# Designing a nanobody against a DUF4145 domain-containing protein

The target was a DUF4145 domain-containing protein from Pseudomonadota.

Target sequence: MEISKLDVATRQLESAIALHFSGGDYLAVVTLAGAAEEILGKLLQRTGKRAMIDHLIDLDRELTGGRPFEIIRQEINGVRNSLKHANDPNEDKIVVEPGEAIAMLGRAVVNYVSLTESATPAMVRVYRQLMKLHPDVAR

Starting nanobody, numbered sequentially along the chain: QLQLVESGGGLVQAGGSLRLSCTASGSTWVMGWFRQGPGKEREFVAVIYRTTGSTYYVDSVKGRFTISRDNAKNTLYLQMNSLKSEDTAVYYCAAVKSYFNPRIYWGKGTRVTVSS

Computed backbone of the complex, before any changes:
């Protein structure tokens, strides 16, 4: 099957949303939504627009006075990366909270909407959950 | 709105210790401490991320200050040991509620004075 990167990420994101709202394994949601978030972010950056990761890097630099870019990327993507890899020999156990699932879904949806100027019904559902959890974001 | 309330500031002798607290009115993604000494700009001190627990400190406080958080209480701590006169400042709690809303919320500050 030949499939576009946008379609890959869209199918990953829709599947992660479905898994999330059906009460599925939130670790799987983080991994699947994280894959979609990364693809959509890179596609968005190809158009000269800023992805969610770019905004988070700017925020960290504001908070820390400008620490190295690669350290920031590792921090922001730490949970997602730890769910995919076992590269750190000192990392035997990790802590992953359920809130990571809706947060990663939100990152992916923001990238999708920024890229396509549209949202699916499933993505609107993610947004509504985020607004209930974080009412001040809706401003 | 996220509300941040600092406490624990005071007067302490050089070489002494103090523990600052900051209670948030709701959950946060990342919290940190900043400080502003007399006639100086506000500077970063330390930050801690909720999910990874990872921390980062300005060089001048490494090994002397420890940042920590209690997520169940929405409370941030700064343990300040081996205090020096140059640590004298108003210490501000800062927080970001979520990473998809990059707004930084600030407390009103708590004064720390280190006497020589």
């Amino acid at each position: 099957m030949e499939i576009s990167k946008l379609d890959v990420a869209t199918r990953q994101l829709e599947s992660a949303i479905a898994l999330h709202f059906s009460g599925g394994d939130y670790l799987a949601v983080v991994t699947l939504a994280g894959a979609a978030e990364e693809i959509l972010g890179k596609l968005l950056q190809r158009t000269g627009k800023r992805a969610m990761i770019d905004h988070l890097i700017d925020l960290d630099r504001e908070l820390t006075g400008g620490r190295p870019f690669e350290i920031i990327r590792q921090e922001i993507n730490g949970v997602r990366n730890s769910l995919k890899h076992a590269n750190d020999p000192n990392e035997d156990k990790i802590v992953v909270e359920p809130g990571e699932a809706i947060a990663m879904l939100g990152r992916a949806v923001v990238n999708y909407v920024s890229l396509t100027e549209s949202a699916t019904p499933a993505m609107v559902r993610v947004y509504r959950q985020l607004m209930k959890l974080h009412p001040d974001v809706a401003r | 709105q996220l509300q941040l309330v600092e406490s624990g500031g005071g007067l302490v002798q050089a070489g002494g210790s103090l523990r600052l607290s900051c209670t948030a009115s709701g959950s946060t993604w990342v919290m940190g401490w900043f400080r502003q000494g007399p006639g100086k700009e506000r500077e970063f001190v330390a930050v801690i991320y909720r999910t990874t627990g990872s921390t980062y400190y300005v060089d001048s406080v490494k090994g002397r200050f420890t940042i920590s958080r209690d997520n169940a209480k929405n409370t941030l701590y700064l343990q300040m040991n081996s205090l020096k006169s140059e640590d004298t400042a108003v210490y501000y709690c800062a927080a970001v509620k979520s990473y998809f809303n990059p707004r930084i919320y600030w407390g009103k500050g708590t004064r720390v004075t280190v006497s020589s």

Every structure and outcome described here was predicted by computation, and none was measured.

## The binder's loops and framework

In the model, K97P appeared to leave the binder better at binding the target. The starting design could not be placed reliably, so its Lys97 had no contacts to compare. The new Pro97 only grazed target His134. Proline restricts the backbone and may have helped shape the loop, although removing lysine's charge could also have mattered. This mutant became the reference, the best design so far and the basis for further substitutions.

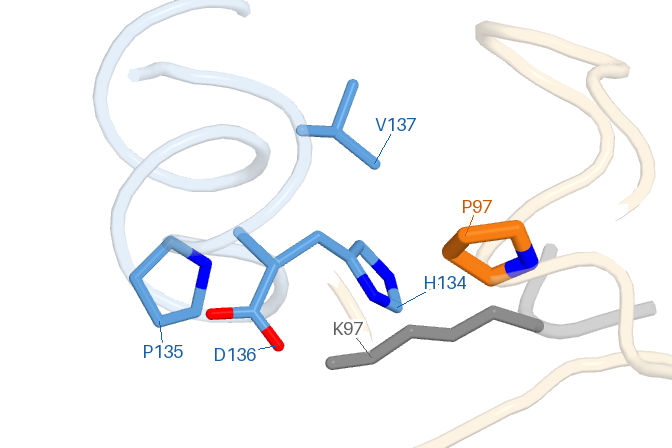
K97P, with the old side chain in gray, the new one in orange and target His134, Pro135, Asp136 and Val137 in blue. The close-ups each come from a single predicted structure, whose polar contacts are dashed; the discussion ignores those that don't recur across predictions.

The S27Q mutant was predicted to bind about as strongly as the reference. Binder Ser27 had brushed target Leu133 and His134, whereas glutamine found no lasting partner. There was apparently little to lose, and serine stayed.

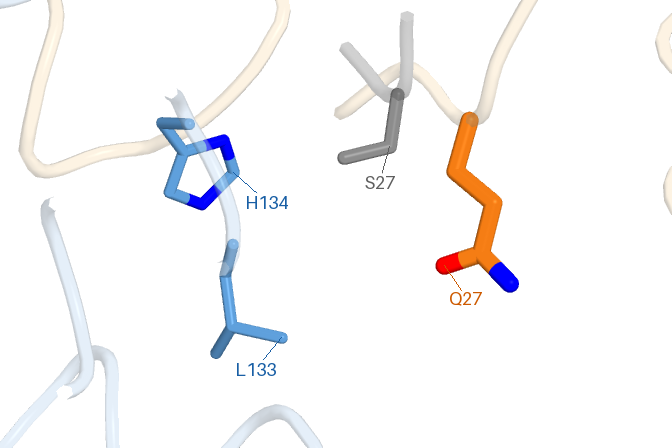
S27Q beside target Leu133 and His134.

According to the prediction, Y49N+Y56T bound far worse than the reference. Binder Tyr49 had hydrogen-bonded to target Asp60 and rested against Glu75, while binder Tyr56 had lain against target Thr64 and Arg67. The mutant had no dependable placement. The shorter side chains probably could not replace the reach and surface of the rings, but neither substitution could be blamed alone. Both tyrosines were retained.

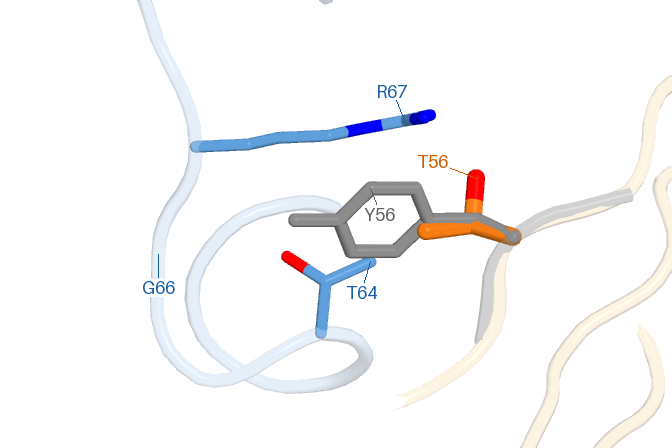
Y56T, with the mutant laid onto the earlier design's pose, near target Thr64, Gly66 and Arg67.

## The target helix from His55 to Leu63

For predicted binding, W29Y+P102L was beneficial. Binder Tyr29 sat against target Leu56 and Leu59, just as tryptophan had. Binder position 102 changed partners: proline had met target Leu59, whereas leucine reached His55 and Leu56. Its longer, nonpolar side chain plausibly suited this leucine-rich face, although the two contributions were not separated. Both substitutions entered the reference.

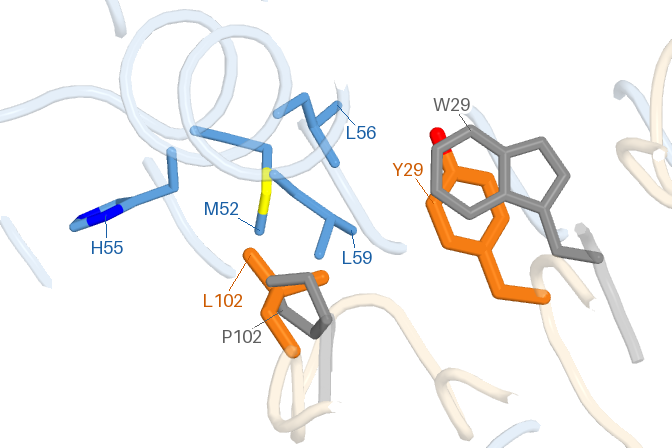
W29Y+P102L with target Met52, His55, Leu56 and Leu59.

Relative to this reference, L102Y was expected to bind far worse. Binder Leu102 had nestled against target His55 and Leu56, but with tyrosine the model could no longer position the binder with confidence. The rigid ring and its hydroxyl may have been too bulky or polar for the site. Leucine was kept.

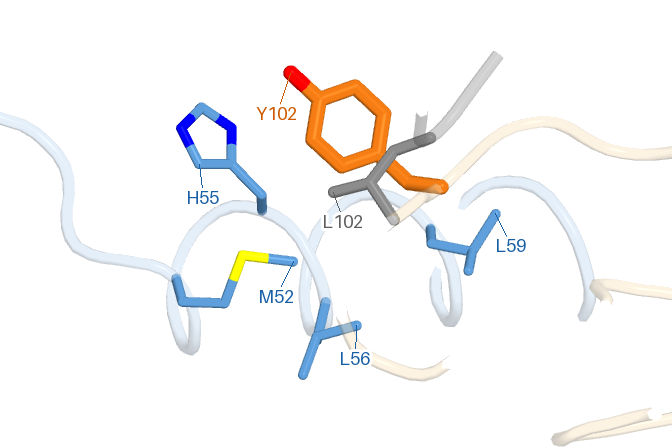
L102Y with target Met52, His55, Leu56 and Leu59.

As a result of V30L, predicted affinity fell sharply. Either side chain touched target Leu63, but elsewhere binder Tyr29, Phe100 and Leu102 lost their respective contacts with target Leu59, Tyr127 and Leu56. One extra carbon and a different branch point may have disturbed the fit of the surrounding loops. Valine remained.

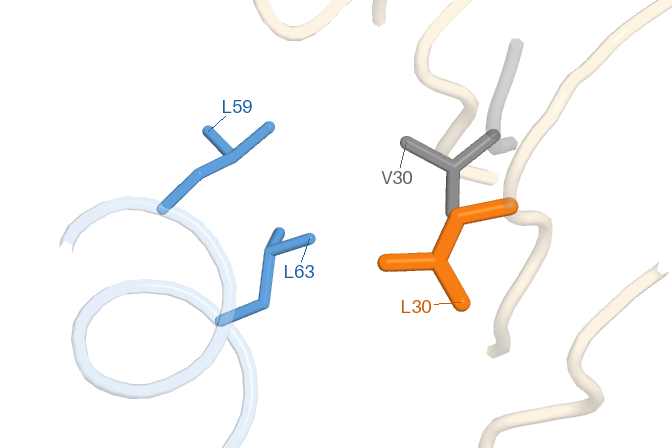
V30L near target Leu59 and Leu63.

## The target's C-terminal end and the helix from Gly99

In the model, N101D appeared to improve binding. Binder Asn101 had leaned on target Val137, while the similarly sized but negatively charged aspartate made no persistent contact. The contacts therefore did not explain the gain. Asp101 was carried forward.

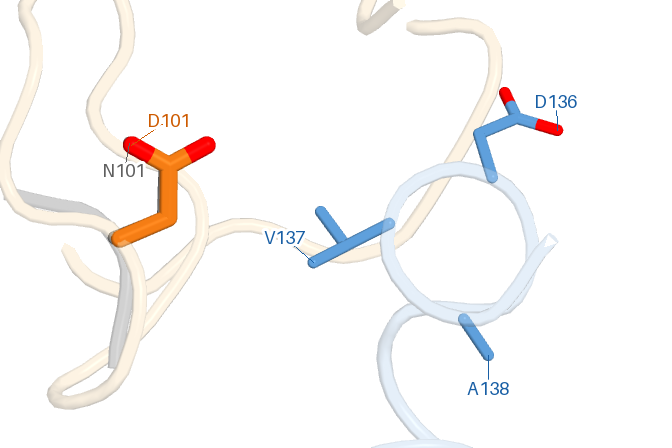
N101D near target Asp136, Val137 and Ala138.

The R50S+T51V mutant was computed to bind more strongly than the reference. Binder Arg50 had only skimmed target Leu133 and His134, and serine had no steady partner. Binder Thr51 had lightly touched target Glu97, Gly99, Glu100 and Ala103, whereas valine settled against Gly99 and Glu100. Binder Phe100 also gained contact with target Val109.

Replacing threonine's hydroxyl with a methyl group may have suited the exposed helix surface at the glycine, though removing the bulky arginine could also have helped. The pair joined the reference.

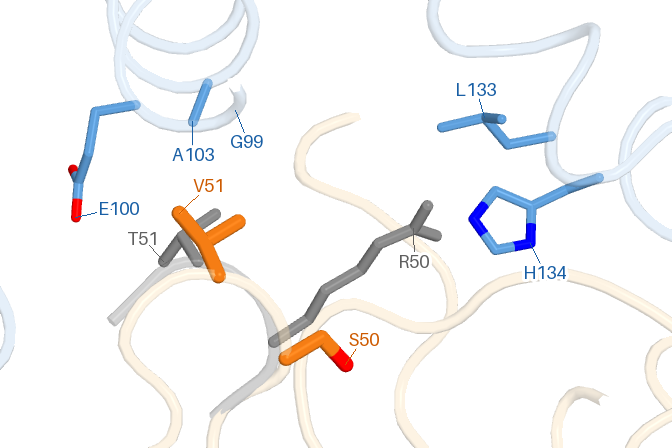
R50S+T51V with target Gly99, Glu100, Ala103, Leu133 and His134.

According to the prediction, the Y99W mutant bound worse than the reference. Binder Tyr99 had contacted target Met52, Leu56, Ala103 and Arg107. Tryptophan gave up Leu56 and added Gly106 and Leu130, while binder Phe100 gained target His134 and Val137. However, binder Ser27 lost a hydrogen bond to the backbone of target Leu133, and binder Phe44 and Val51 parted from target Leu63 and Gly99, respectively. The larger ring seemed to fit at the expense of other regions, and it was not adopted.

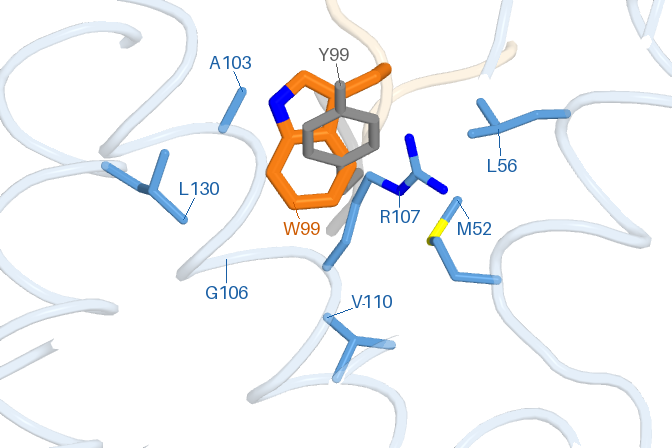
Y99W among target Met52, Leu56, Ala103, Gly106, Arg107, Val110 and Leu130.

## The target surface at Leu56 and Glu75

For modelled binding, L102S was very harmful. Where binder Leu102 had covered target His55 and Leu56, serine merely brushed Leu59. Binder Tyr99 gained a hydrogen bond to the backbone of target Ala103, but binder Phe100 lost target Val109 and Tyr127. Together with the tyrosine result, this suggested that position 102 needed a medium-sized hydrophobic side chain. Leucine stayed.

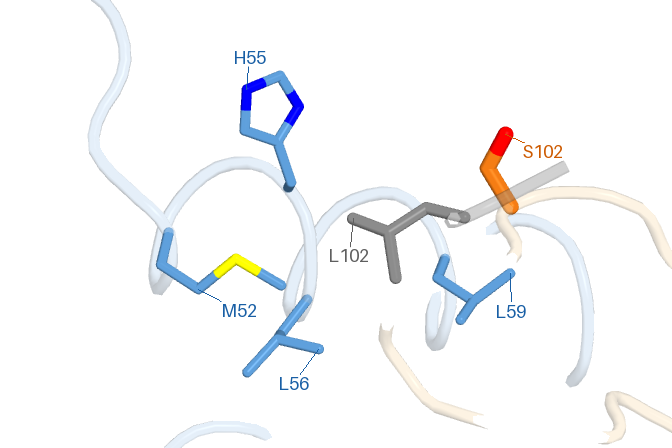
L102S with target Met52, His55, Leu56 and Leu59.

Compared with the reference, S54P was predicted to bind far worse. Binder Ser54 had hydrogen-bonded to target Glu75; proline, which has no donor, could only lie against it. The backbone of binder Thr28 gained a hydrogen bond to target His134, but binder Tyr49 lost target Glu75, and binder Val51 lost target Gly99 and Glu100. The missing donor, a constrained backbone or both probably unsettled the loop. The mutant was set aside.

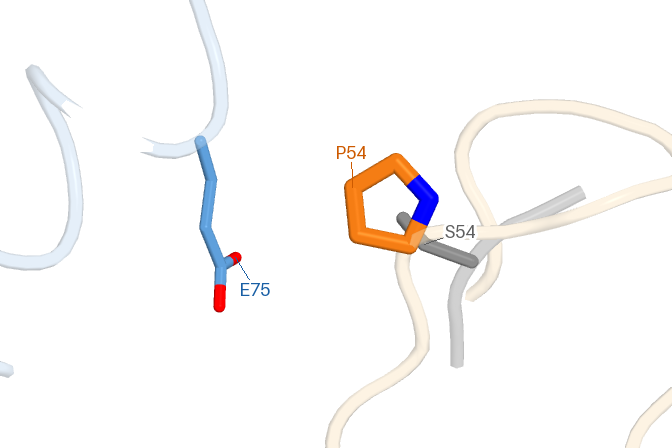
S54P beside target Glu75.

## Loop contacts around target Leu133 and Gly99

With S27D+D101S, computed affinity dropped steeply. Binder Ser27 by now lay against target Leu133 and His134 and made hydrogen bonds to both, partly through its backbone; aspartate scarcely reached them. Binder Asp101 had grazed target Val137 in the current reference, and serine made no stable contact.

The binder shifted, bringing its Val47 against target Thr64 and its Tyr49 into a hydrogen bond with target Arg67. Meanwhile its Tyr29, Phe44 and Phe100 lost target Leu59, Leu63 and Val109, respectively. Moving a negative charge between loops may have prompted the shift, but neither substitution was tested alone, and neither was kept.

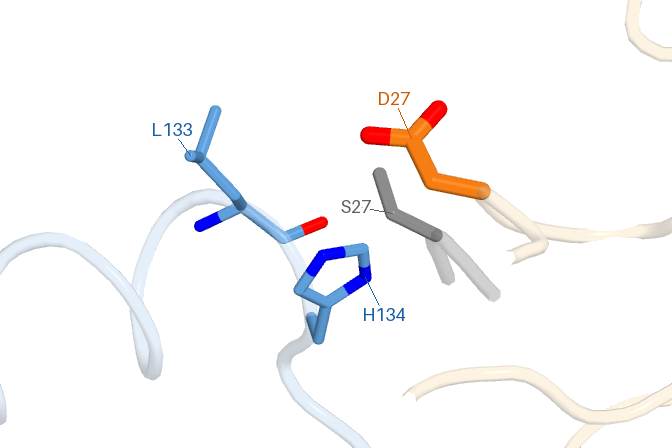
S27D beside target Leu133 and His134.

In the model, V51G appeared to leave the binder worse at binding. Binder Val51 had pressed against target Gly99 and Glu100, whereas glycine made only glancing contact with Glu97 and Glu100. Binder Phe100 also lost target Val109, the contact that had arrived with R50S+T51V. This supported a packing role for valine, which was retained.

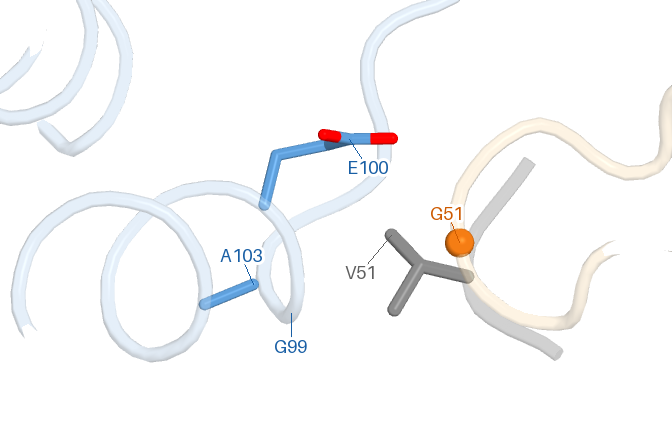
V51G with target Gly99, Glu100 and Ala103.

The S27G mutant was expected to bind about as strongly as the reference. Binder Ser27's hydrogen bonds and packing with target Leu133 and His134 gave way to a faint contact with Lys132. Those interactions thus seemed dispensable, and their loss alone was unlikely to explain the S27D+D101S result. The reference was unchanged.

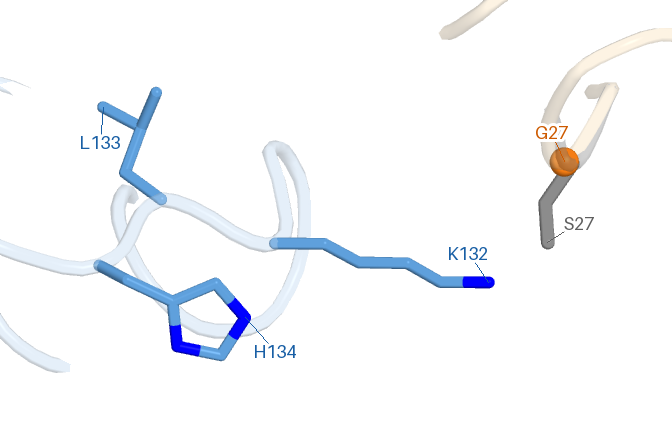
S27G near target Lys132, Leu133 and His134.

According to the prediction, Y56F+Y99N bound far worse than the reference. Binder Phe56 preserved tyrosine's contacts with target Thr64 and Arg67. Binder Asn99 kept only target Ala103, losing Met52, Leu56 and Arg107. Binder Phe100 traded target Val109 and Val110 for His134 and Val137, binder Leu102 gained target Leu59, and binder Val51 lost target Gly99. Removal of the ring at position 99 was a plausible cause, although an effect of Y56F could not be excluded. The pair was discarded.

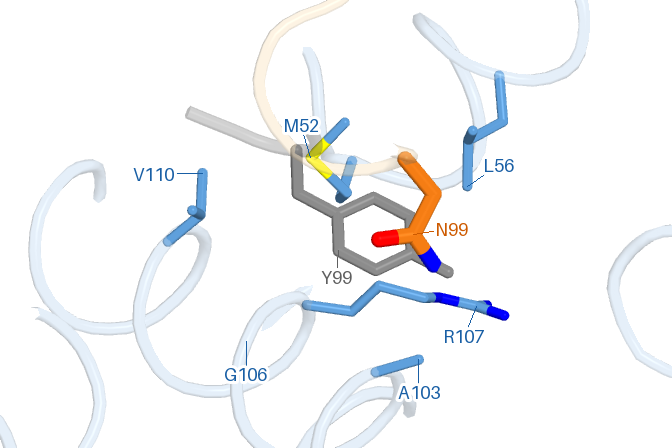
Y99N among target Met52, Leu56, Ala103, Gly106, Arg107 and Val110.

## The whole interface

The best design carried W29Y+R50S+T51V+K97P+N101D+P102L. It was predicted to bind far better than the starting nanobody, with a confidently modelled interface.

Final sequence: QLQLVESGGGLVQAGGSLRLSCTASGSTYVMGWFRQGPGKEREFVAVIYSVTGSTYYVDSVKGRFTISRDNAKNTLYLQMNSLKSEDTAVYYCAAVPSYFDLRIYWGKGTRVTVSS

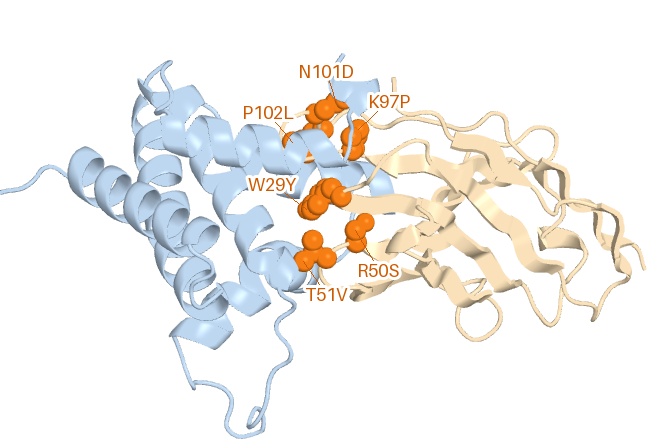
The final complex, with the target in pale blue, the binder in pale orange and side chains that differ from the start as orange spheres.

The predictions favored a binder that covered the target helix from His55 to Leu63 with closely fitted, largely hydrophobic side chains: Tyr29, Val30, Phe34, Phe44, Val96, Leu102 and Ile104. Size mattered, with valine preferred to leucine at position 30, and leucine to tyrosine or serine at 102. Binder Tyr99 bridged target Met52 and Leu56 to Ala103 and Arg107, while binder Phe100 lay against target Val109, Val110, Tyr127 and Leu130. A small branched side chain suited binder position 51, and proline at 97 and aspartate at 101 were each favored over the starting residue.

On the polar side, the favored design offered hydrogen-bond donors to the target's acids, pairing binder Tyr49 with target Asp60, and binder Thr52 and Ser54 with target Glu75. It also kept an aromatic ring at binder position 56, against target Thr64 and Arg67. Binder position 27 was more permissive, tolerating glutamine or glycine.

The predictions argued against enlarging binder residues 30, 99 or 102, shrinking 51 or 102, and placing proline at 54. They also disfavored the pairs Y49N+Y56T, S27D+D101S and Y56F+Y99N. Several weaker mutants gained contacts in one place while losing them in another, so the predictions favored side chains that preserved the fit across the whole interface.